Designing a minibinder against an Actinomycetes methyltransferase type 11

The target was a type 11 methyltransferase from Actinomycetes, or possibly one domain of it: MSQQTVSRYDPHADWYVEHTGAWDSAAADVLPSDLAGQRILDQACGWGQLSRILAERGARVSGVDLSENLVGHARELEAAAPLGIEYLVGDATTTSWWDGEPYDQVVCNMALMDIDDLPGALSAAAAVVAPGGLFTLTVFHPCFPGRADDPDTLPSWPPDRGYAAEGWWTTGRSGVRGHVGANHRMLSTYLNAVLAAGFELVAVGEEAGELPRIFWARGRRRG

The starting binder had 63 residues: VDFEALYRAVSSAPSREDLARAWRSAPRELIRAYRRAKAEGRDPSVIQREGRRIHRAYLRLRR

Computed backbone of the complex, before any changes:
């Protein structure tokens, strides 16, 4: 059994912080602008860009990430520009970091492709969200291979194997896919994992535009 | 750190591209200023106020 106990981002955290793109907060575009009164978990929060948007919208935010270095950056930014966010180093596929107080929502933004244990991540989200609470995920669109004419495109699947070939891959070059790699999964794999974790799907969507690079889904925890 | 320069770079960005560029550097500058204040035993509250101000300007304009 493969266990993801060390973040692939830890050796590259400084690089990642310096080169982070707008997709770091993609979930903000599909969440309400007023989150006052909600307790929200940023699951696999990285260095906290989404967490900070959620806090500015009025949420009480906790962020959890496996990368000590990324959480370290998030905590330093919190200290330098406080919004009241709590950051935790922890395995987002488990509940070992959780204090037992339920969240109103869990958001997993642009992170599941970095997590080997997809069922574990979704089970953890289902465990910590209150009954009837919401889970929102965003990922690079599973069906989108990128653009040949745009070197900054982050394709979901390896160009040399095809869409149906699930698993971890890397370009062996520069960029996020070269430094960190990604887990490719078919769209159905994500949706079935959400259902299997006990969520009822309430909405799905895609980034607007000619080439939708982001897929998102929202589920509600049953009962 | 020149907080007014950082704030102006963010709040007066003429395009989304310029806004993104200004924001790529601002977290590092804020963290550096905070670390320096702590190392020198100075009260970081000015840095924290300015950091929140700059971040809020970014978030308003990102929309």
């Amino acid at each position: 059994m493969s266990q993801q106990t060390v973040s692939r981002y830890d050796p590259h955290a400084d690089w990642y912080v310096e080169h982070t793109g707008a997709w770091d907060s993609a979930a903000a575009d599909v969440l309400p602008s007023d989150l006052a009164g909600q307790r929200i978990l940023d699951q696999a929060c990285g260095w906290g860009q989404l967490s900070r948007i959620l806090a500015e919208r009025g949420a009480r935010v906790s962020g959890v990430d496996l990368s000590e270095n990324l959480v370290g950056h998030a905590r330093e930014l919190e200290a330098a520009a406080p919004l009241g966010i709590e950051y935790l180093v922890g395995d987002a596929t488990t509940t070992s970091w959780w204090d037992g107080e339920p969240y109103d929502q869990v958001v997993c933004n642009m992170a599941l492709m970095d997590i080997d244990d997809l069922p574990g991540a979704l089970s953890a989200a289902a465990a910590v969200v209150a009954p009837g609470g919401l889970f929102t995920l965003t990922v690079f669109h599973p069906c989108f291979p990128g653009r040949a004419d745009d070197p900054d495109t982050l394709p979901s699947w390896p160009p040399d194997r095809g869409y149906a070939a699930e698993g971890w891959w890397t370009t062996g070059r520069s960029g996020v896919r070269g430094h960190v790699g990604a887990n490719h999964r078919m769209l159905s794999t994500y949706l079935n994992a959400v259902l299997a974790a006990g969520f009822e799907l309430v909405a799905v969507g895609e980034e607007a535009g000619e080439l939708p690079r982001i897929f998102w889904a929202r589920g509600r925890r049953r009962g | 750190v020149d907080f007014e320069a950082l704030y102006r770079a963010v709040s007066s960005a003429p395009s989304r591209e310029d806004l993104a560029r200004a924001w790529r550097s601002a977290p590092r500058e804020l963290i550096r200023a905070y670390r320096r204040a702590k190392a020198e035993g100075r009260d970081p509250s000015v840095i924290q106020r300015e950091g929140r101000r700059i971040h809020r300007a970014y978030l308003r304009l990102r929309r």

Each complex was modelled by computer, so the structures and binding outcomes described here are predictions rather than measurements.

The site combined a nonpolar patch, around target W47, L77, A79 and A80, with acidic residues at D29, E56 and E76. Binder helix 2 laid P27, I31 and Y34 on the patch and paired R35 with target E76. Helix 3 ran from target P82 past R52 and I53, while arginines toward the binder's end formed salt bridges with target E56 and D29. Each round made an edit to the template, the best design up to that point.

Round 1. With P27A, in binder helix 2, the modelled interface improved greatly. Alanine rested on target W47 and L77 just as proline had, but new contacts appeared earlier in the helix. Binder R16 formed a salt bridge with target D29, while binder E17 and W23 made hydrogen bonds to the target's A22 backbone and Q49, respectively. Proline lacks the amide hydrogen that a regular helix uses, so replacing it probably let helix 2 settle along the site. This design became the template.

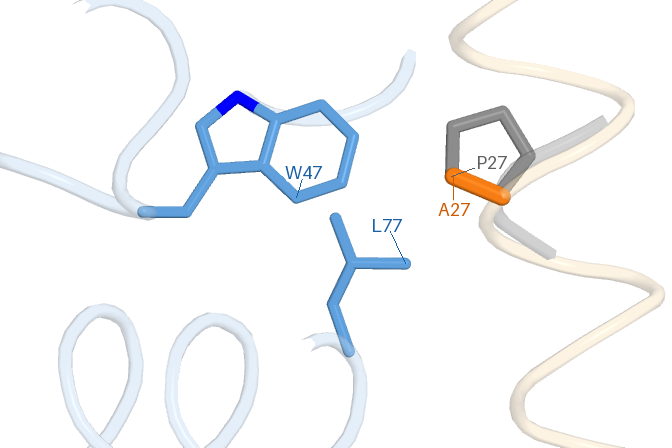
P27A beside target W47 and L77, with the old side chain in gray, the new one in orange and target residues in blue. Each close-up shows one of several predicted models, with close polar atoms joined by dashes; the text follows the consensus of the predictions, so the two can differ.

Round 2. R56E, in helix 3, left the binder about as likely to bind, by the model. A salt bridge to target E56 gave way to two neighbouring negative charges. That this cost so little suggests the bridge had contributed little, as is common for ion pairs exposed to water. The template kept arginine.

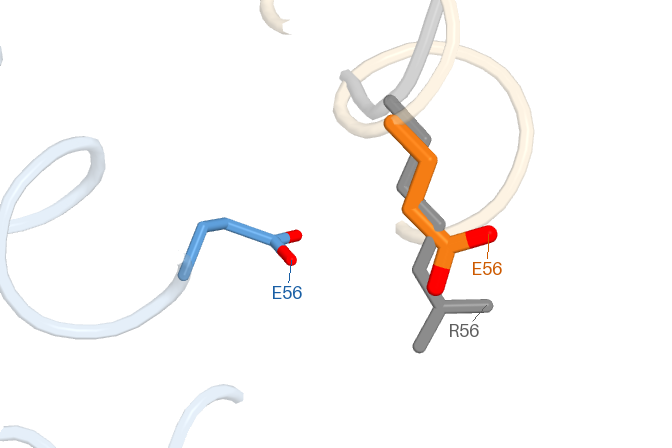
The binder edit R56E opposite target E56.

Round 3. After R24K, in helix 2, the modelled interface was about as good as before. Arginine had touched target T20 and W47 and hydrogen-bonded to the T20 backbone. Lysine kept that bond and added others to target G21 and the T20 side chain, plus a salt bridge to target D24. The extra polar contacts brought no clear benefit, and the edit was dropped.

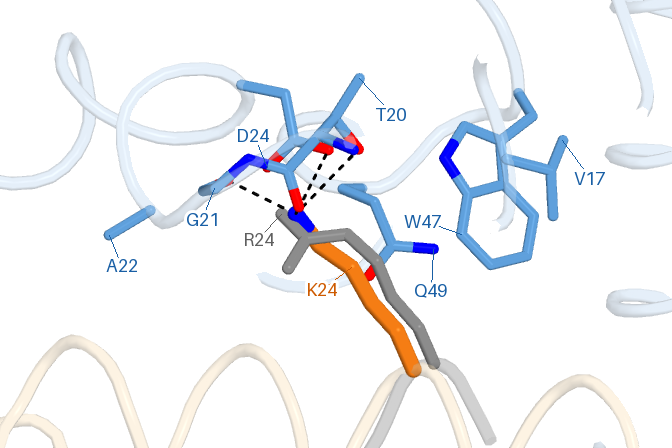
R24K among target T20, G21, D24, W47 and Q49.

Round 4. R28L, in helix 2, made the binder more likely to bind, by the model. Both side chains lay against target V17 and E18, but nearby binder R24 now shifted its packing from target T20 to V17, E18 and H19. A compact nonpolar side chain may have suited V17 better, or given R24 room to move. Leucine was carried forward.

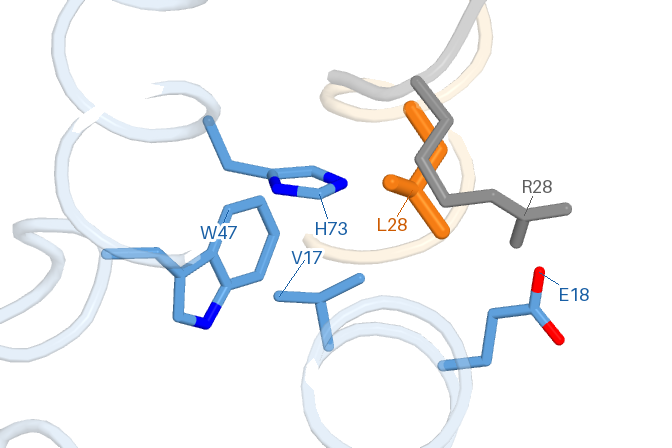
R28L with target V17, E18, W47 and H73.

Round 5. The modelled interface deteriorated sharply with I31R, in helix 2. Isoleucine had nestled against target E76 and L77. Arginine gained a hydrogen bond to target H73 and a salt bridge to E76 but lost L77, and farther away binder E17 lost its bond to target A22. The new polar pairings apparently could not repay the disturbed fit. The template was unchanged.

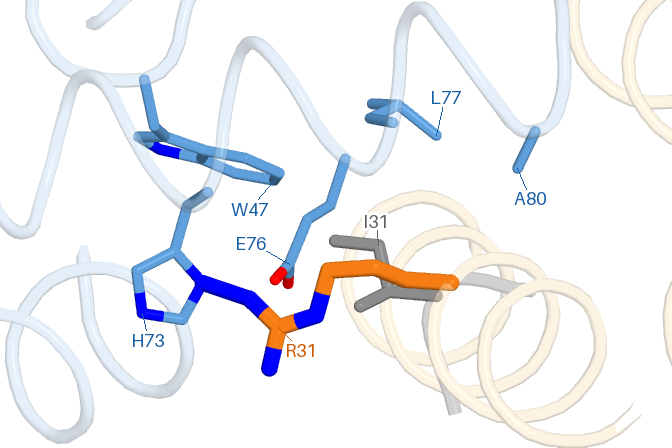
I31R near target H73, E76 and L77.

Round 6. L59A, in helix 3, improved the modelled interface. Leucine had touched target I53 and E56, whereas alanine reached only E56. Meanwhile binder R52 gained packing against target P82, and binder R62 against target S25, although helix 2 gave up some contact with target V17 and E18. Less bulk may have let helix 3 sit more snugly. The edit joined the template.

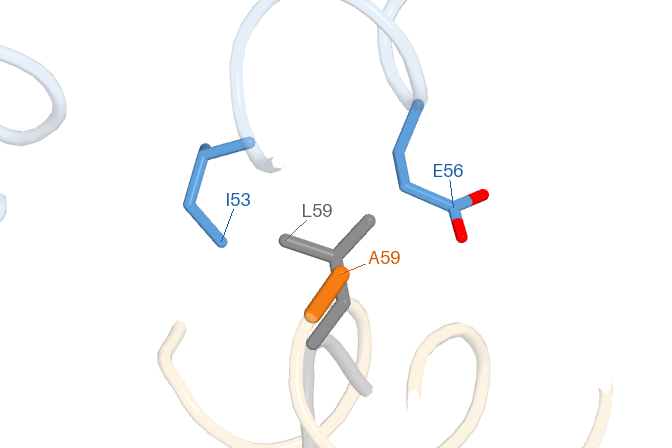
L59A facing target I53 and E56.

Round 7. R56K, in helix 3, made no appreciable difference to predicted binding. In this template the arginine only grazed target E56, and lysine did the same. Together with round 2, this pointed to a peripheral position. Arginine stayed.

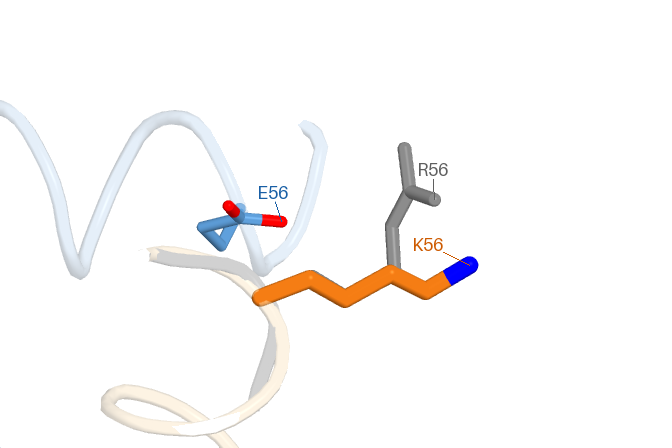
The binder edit R56K beside target E56.

Round 8. With R35K, in helix 2, the modelled interface held steady. Lysine preserved the salt bridge to target E76 and also leaned against that residue. Either positive side chain seemed able to serve here, and the template was retained.

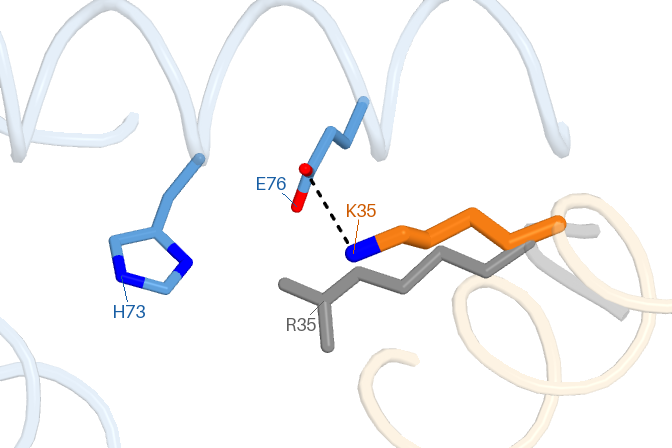
R35K with target H73 and E76.

Round 9. L28I, in helix 2, left the binder neither more nor less likely to bind, by the model. Leucine had contacted target V17 and W47; isoleucine kept V17 and exchanged W47 for E18. The position appeared to accept either branching pattern, and leucine remained.

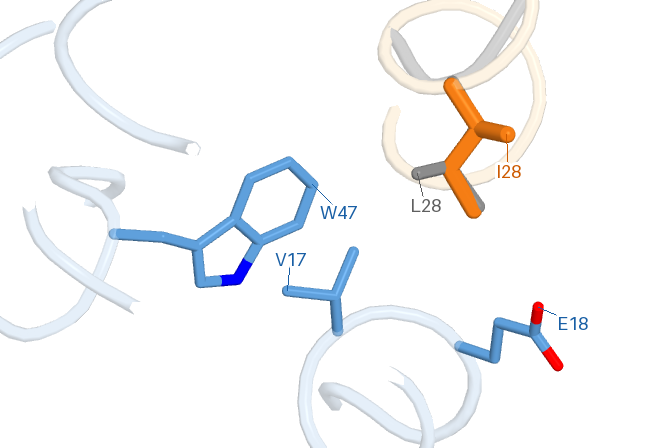
L28I against target V17, E18 and W47.

Round 10. Predicted binding was essentially unchanged by R24N, in helix 2. The shorter asparagine kept the hydrogen bond to the target T20 backbone and the contact with W47, but lost arginine's reach to target E18 and H19. Those outlying contacts seemed dispensable. The edit was not adopted.

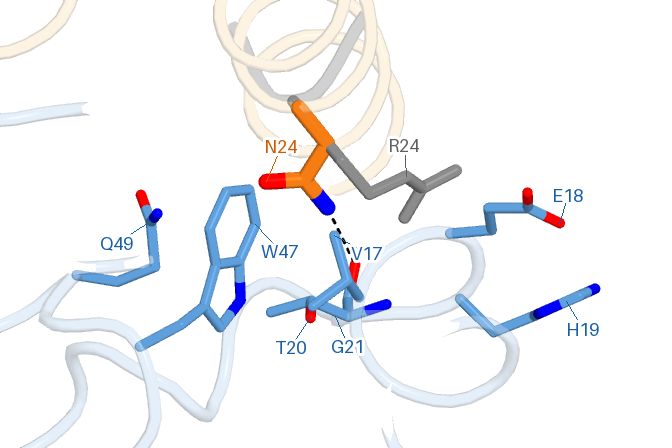
R24N alongside target V17 to G21, W47 and Q49.

Round 11. I31N, in helix 2, made the binder less likely to bind, by the model. Asparagine still touched target E76 and L77, and it added a hydrogen bond to the L77 backbone. The list of partners alone did not explain the decline, but a short polar amide may shed water at a cost that this nonpolar surface cannot repay. Isoleucine was kept.

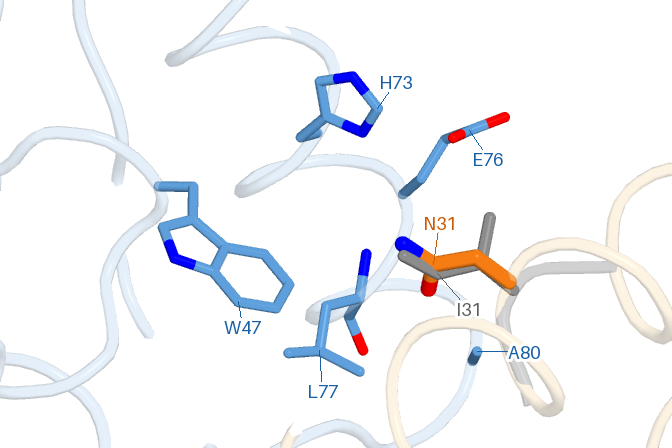
I31N near target E76, L77 and A80.

Round 12. R24M, in helix 2, gave a modelled interface on a par with the template's. Methionine lay on target T20 and W47 without arginine's hydrogen bonds to the target backbone. Every residue tried here touched W47, which may have mattered more than any polar bond. The template stood.

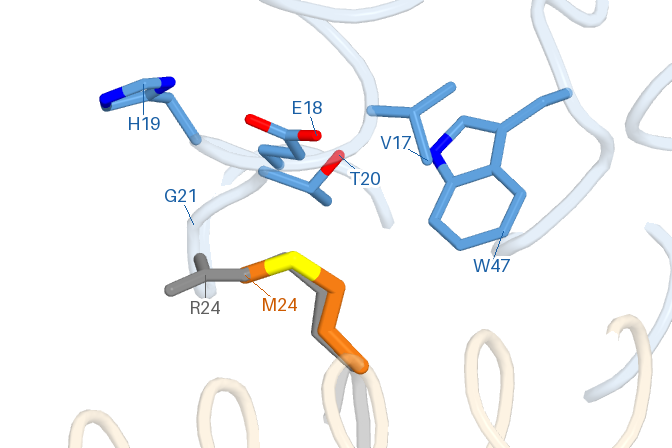
R24M alongside target V17 to G21 and W47.

Round 13. After H55S, in helix 3, the binder was about equally likely to bind, by the model. Histidine had pressed against target R52 and E56 and hydrogen-bonded to the latter. Serine bonded to target R52 instead, while binder R56 picked up contact with target E56. The changes may have balanced out, and histidine stayed.

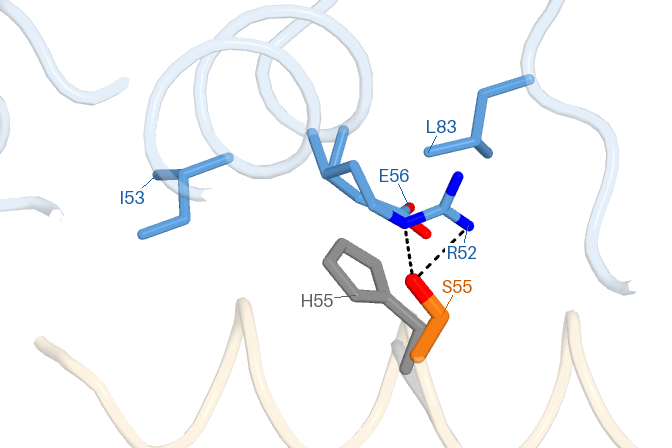
H55S with target R52, I53, E56 and L83.

Round 14. The modelled interface neither improved nor deteriorated appreciably with I31K, in helix 2. Like arginine, lysine formed a hydrogen bond to target H73 and a salt bridge to E76, but it also preserved isoleucine's contact with target L77. Its flexible hydrocarbon stem plausibly supplied the nonpolar contact that arginine had lost and asparagine had imitated poorly. The template kept isoleucine.

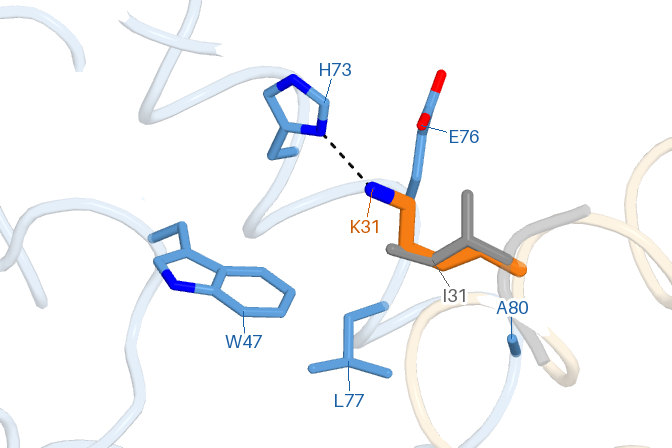
I31K near target H73, E76 and L77.

Round 15. E17R, early in helix 2, had little effect on predicted binding. Glutamate had hydrogen-bonded to the target A22 backbone, whereas arginine found no lasting partner, and binder A20 also lost touch with A22. This edge of the site seemed to contribute little. The edit was set aside.

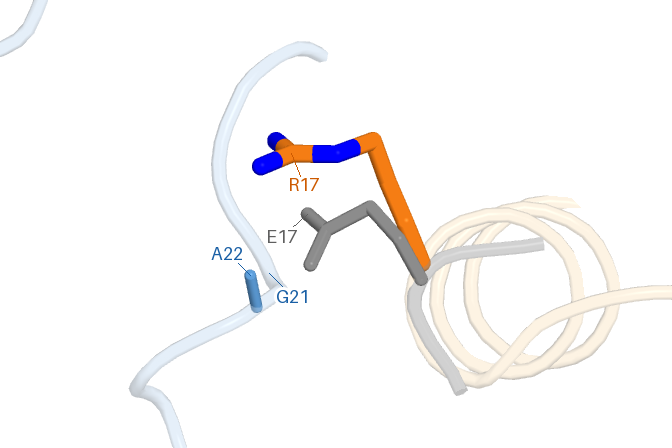
E17R beside target G21 and A22.

The best design was the template from round 6, which carried P27A, R28L and L59A. Its interface was predicted with confidence, and it was far more likely to bind than the starting design, by the model: VDFEALYRAVSSAPSREDLARAWRSAALELIRAYRRAKAEGRDPSVIQREGRRIHRAYARLRR

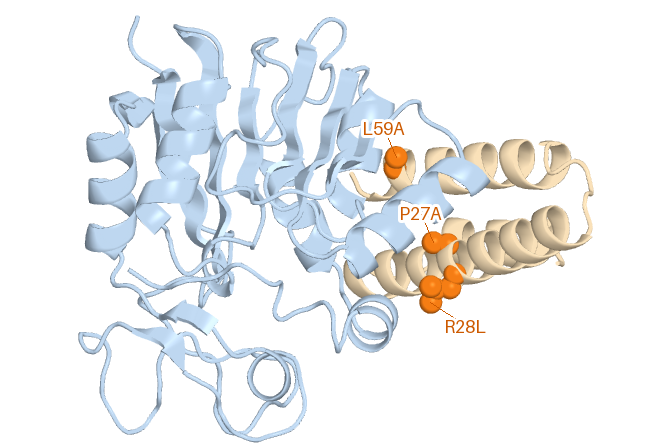
The whole final complex, with the target in pale blue, the binder in pale orange and the side chains changed by P27A, R28L and L59A as orange spheres.

For this target, the predictions favored a regular helix 2 presenting nonpolar side chains to target V17, W47 and L77. That meant alanine at binder position 27, leucine or isoleucine at 28, and isoleucine at 31, where lysine was also tolerated. On helix 3 they favored a small residue, alanine, at 59. Either arginine or lysine at binder position 35 paired with target E76. Binder R16 and R62 bridged to target D29, and binder W23, Y34, Q48, R52 and Y58 extended the contact surface, although none of these was tested by an edit.

Binder positions 17, 24, 55 and 56 accepted every replacement tried, and extra hydrogen bonds or salt bridges were no guarantee of a gain. The predictions argued against proline at 27, arginine at 28, the bulk of leucine at 59, and asparagine or especially arginine at 31.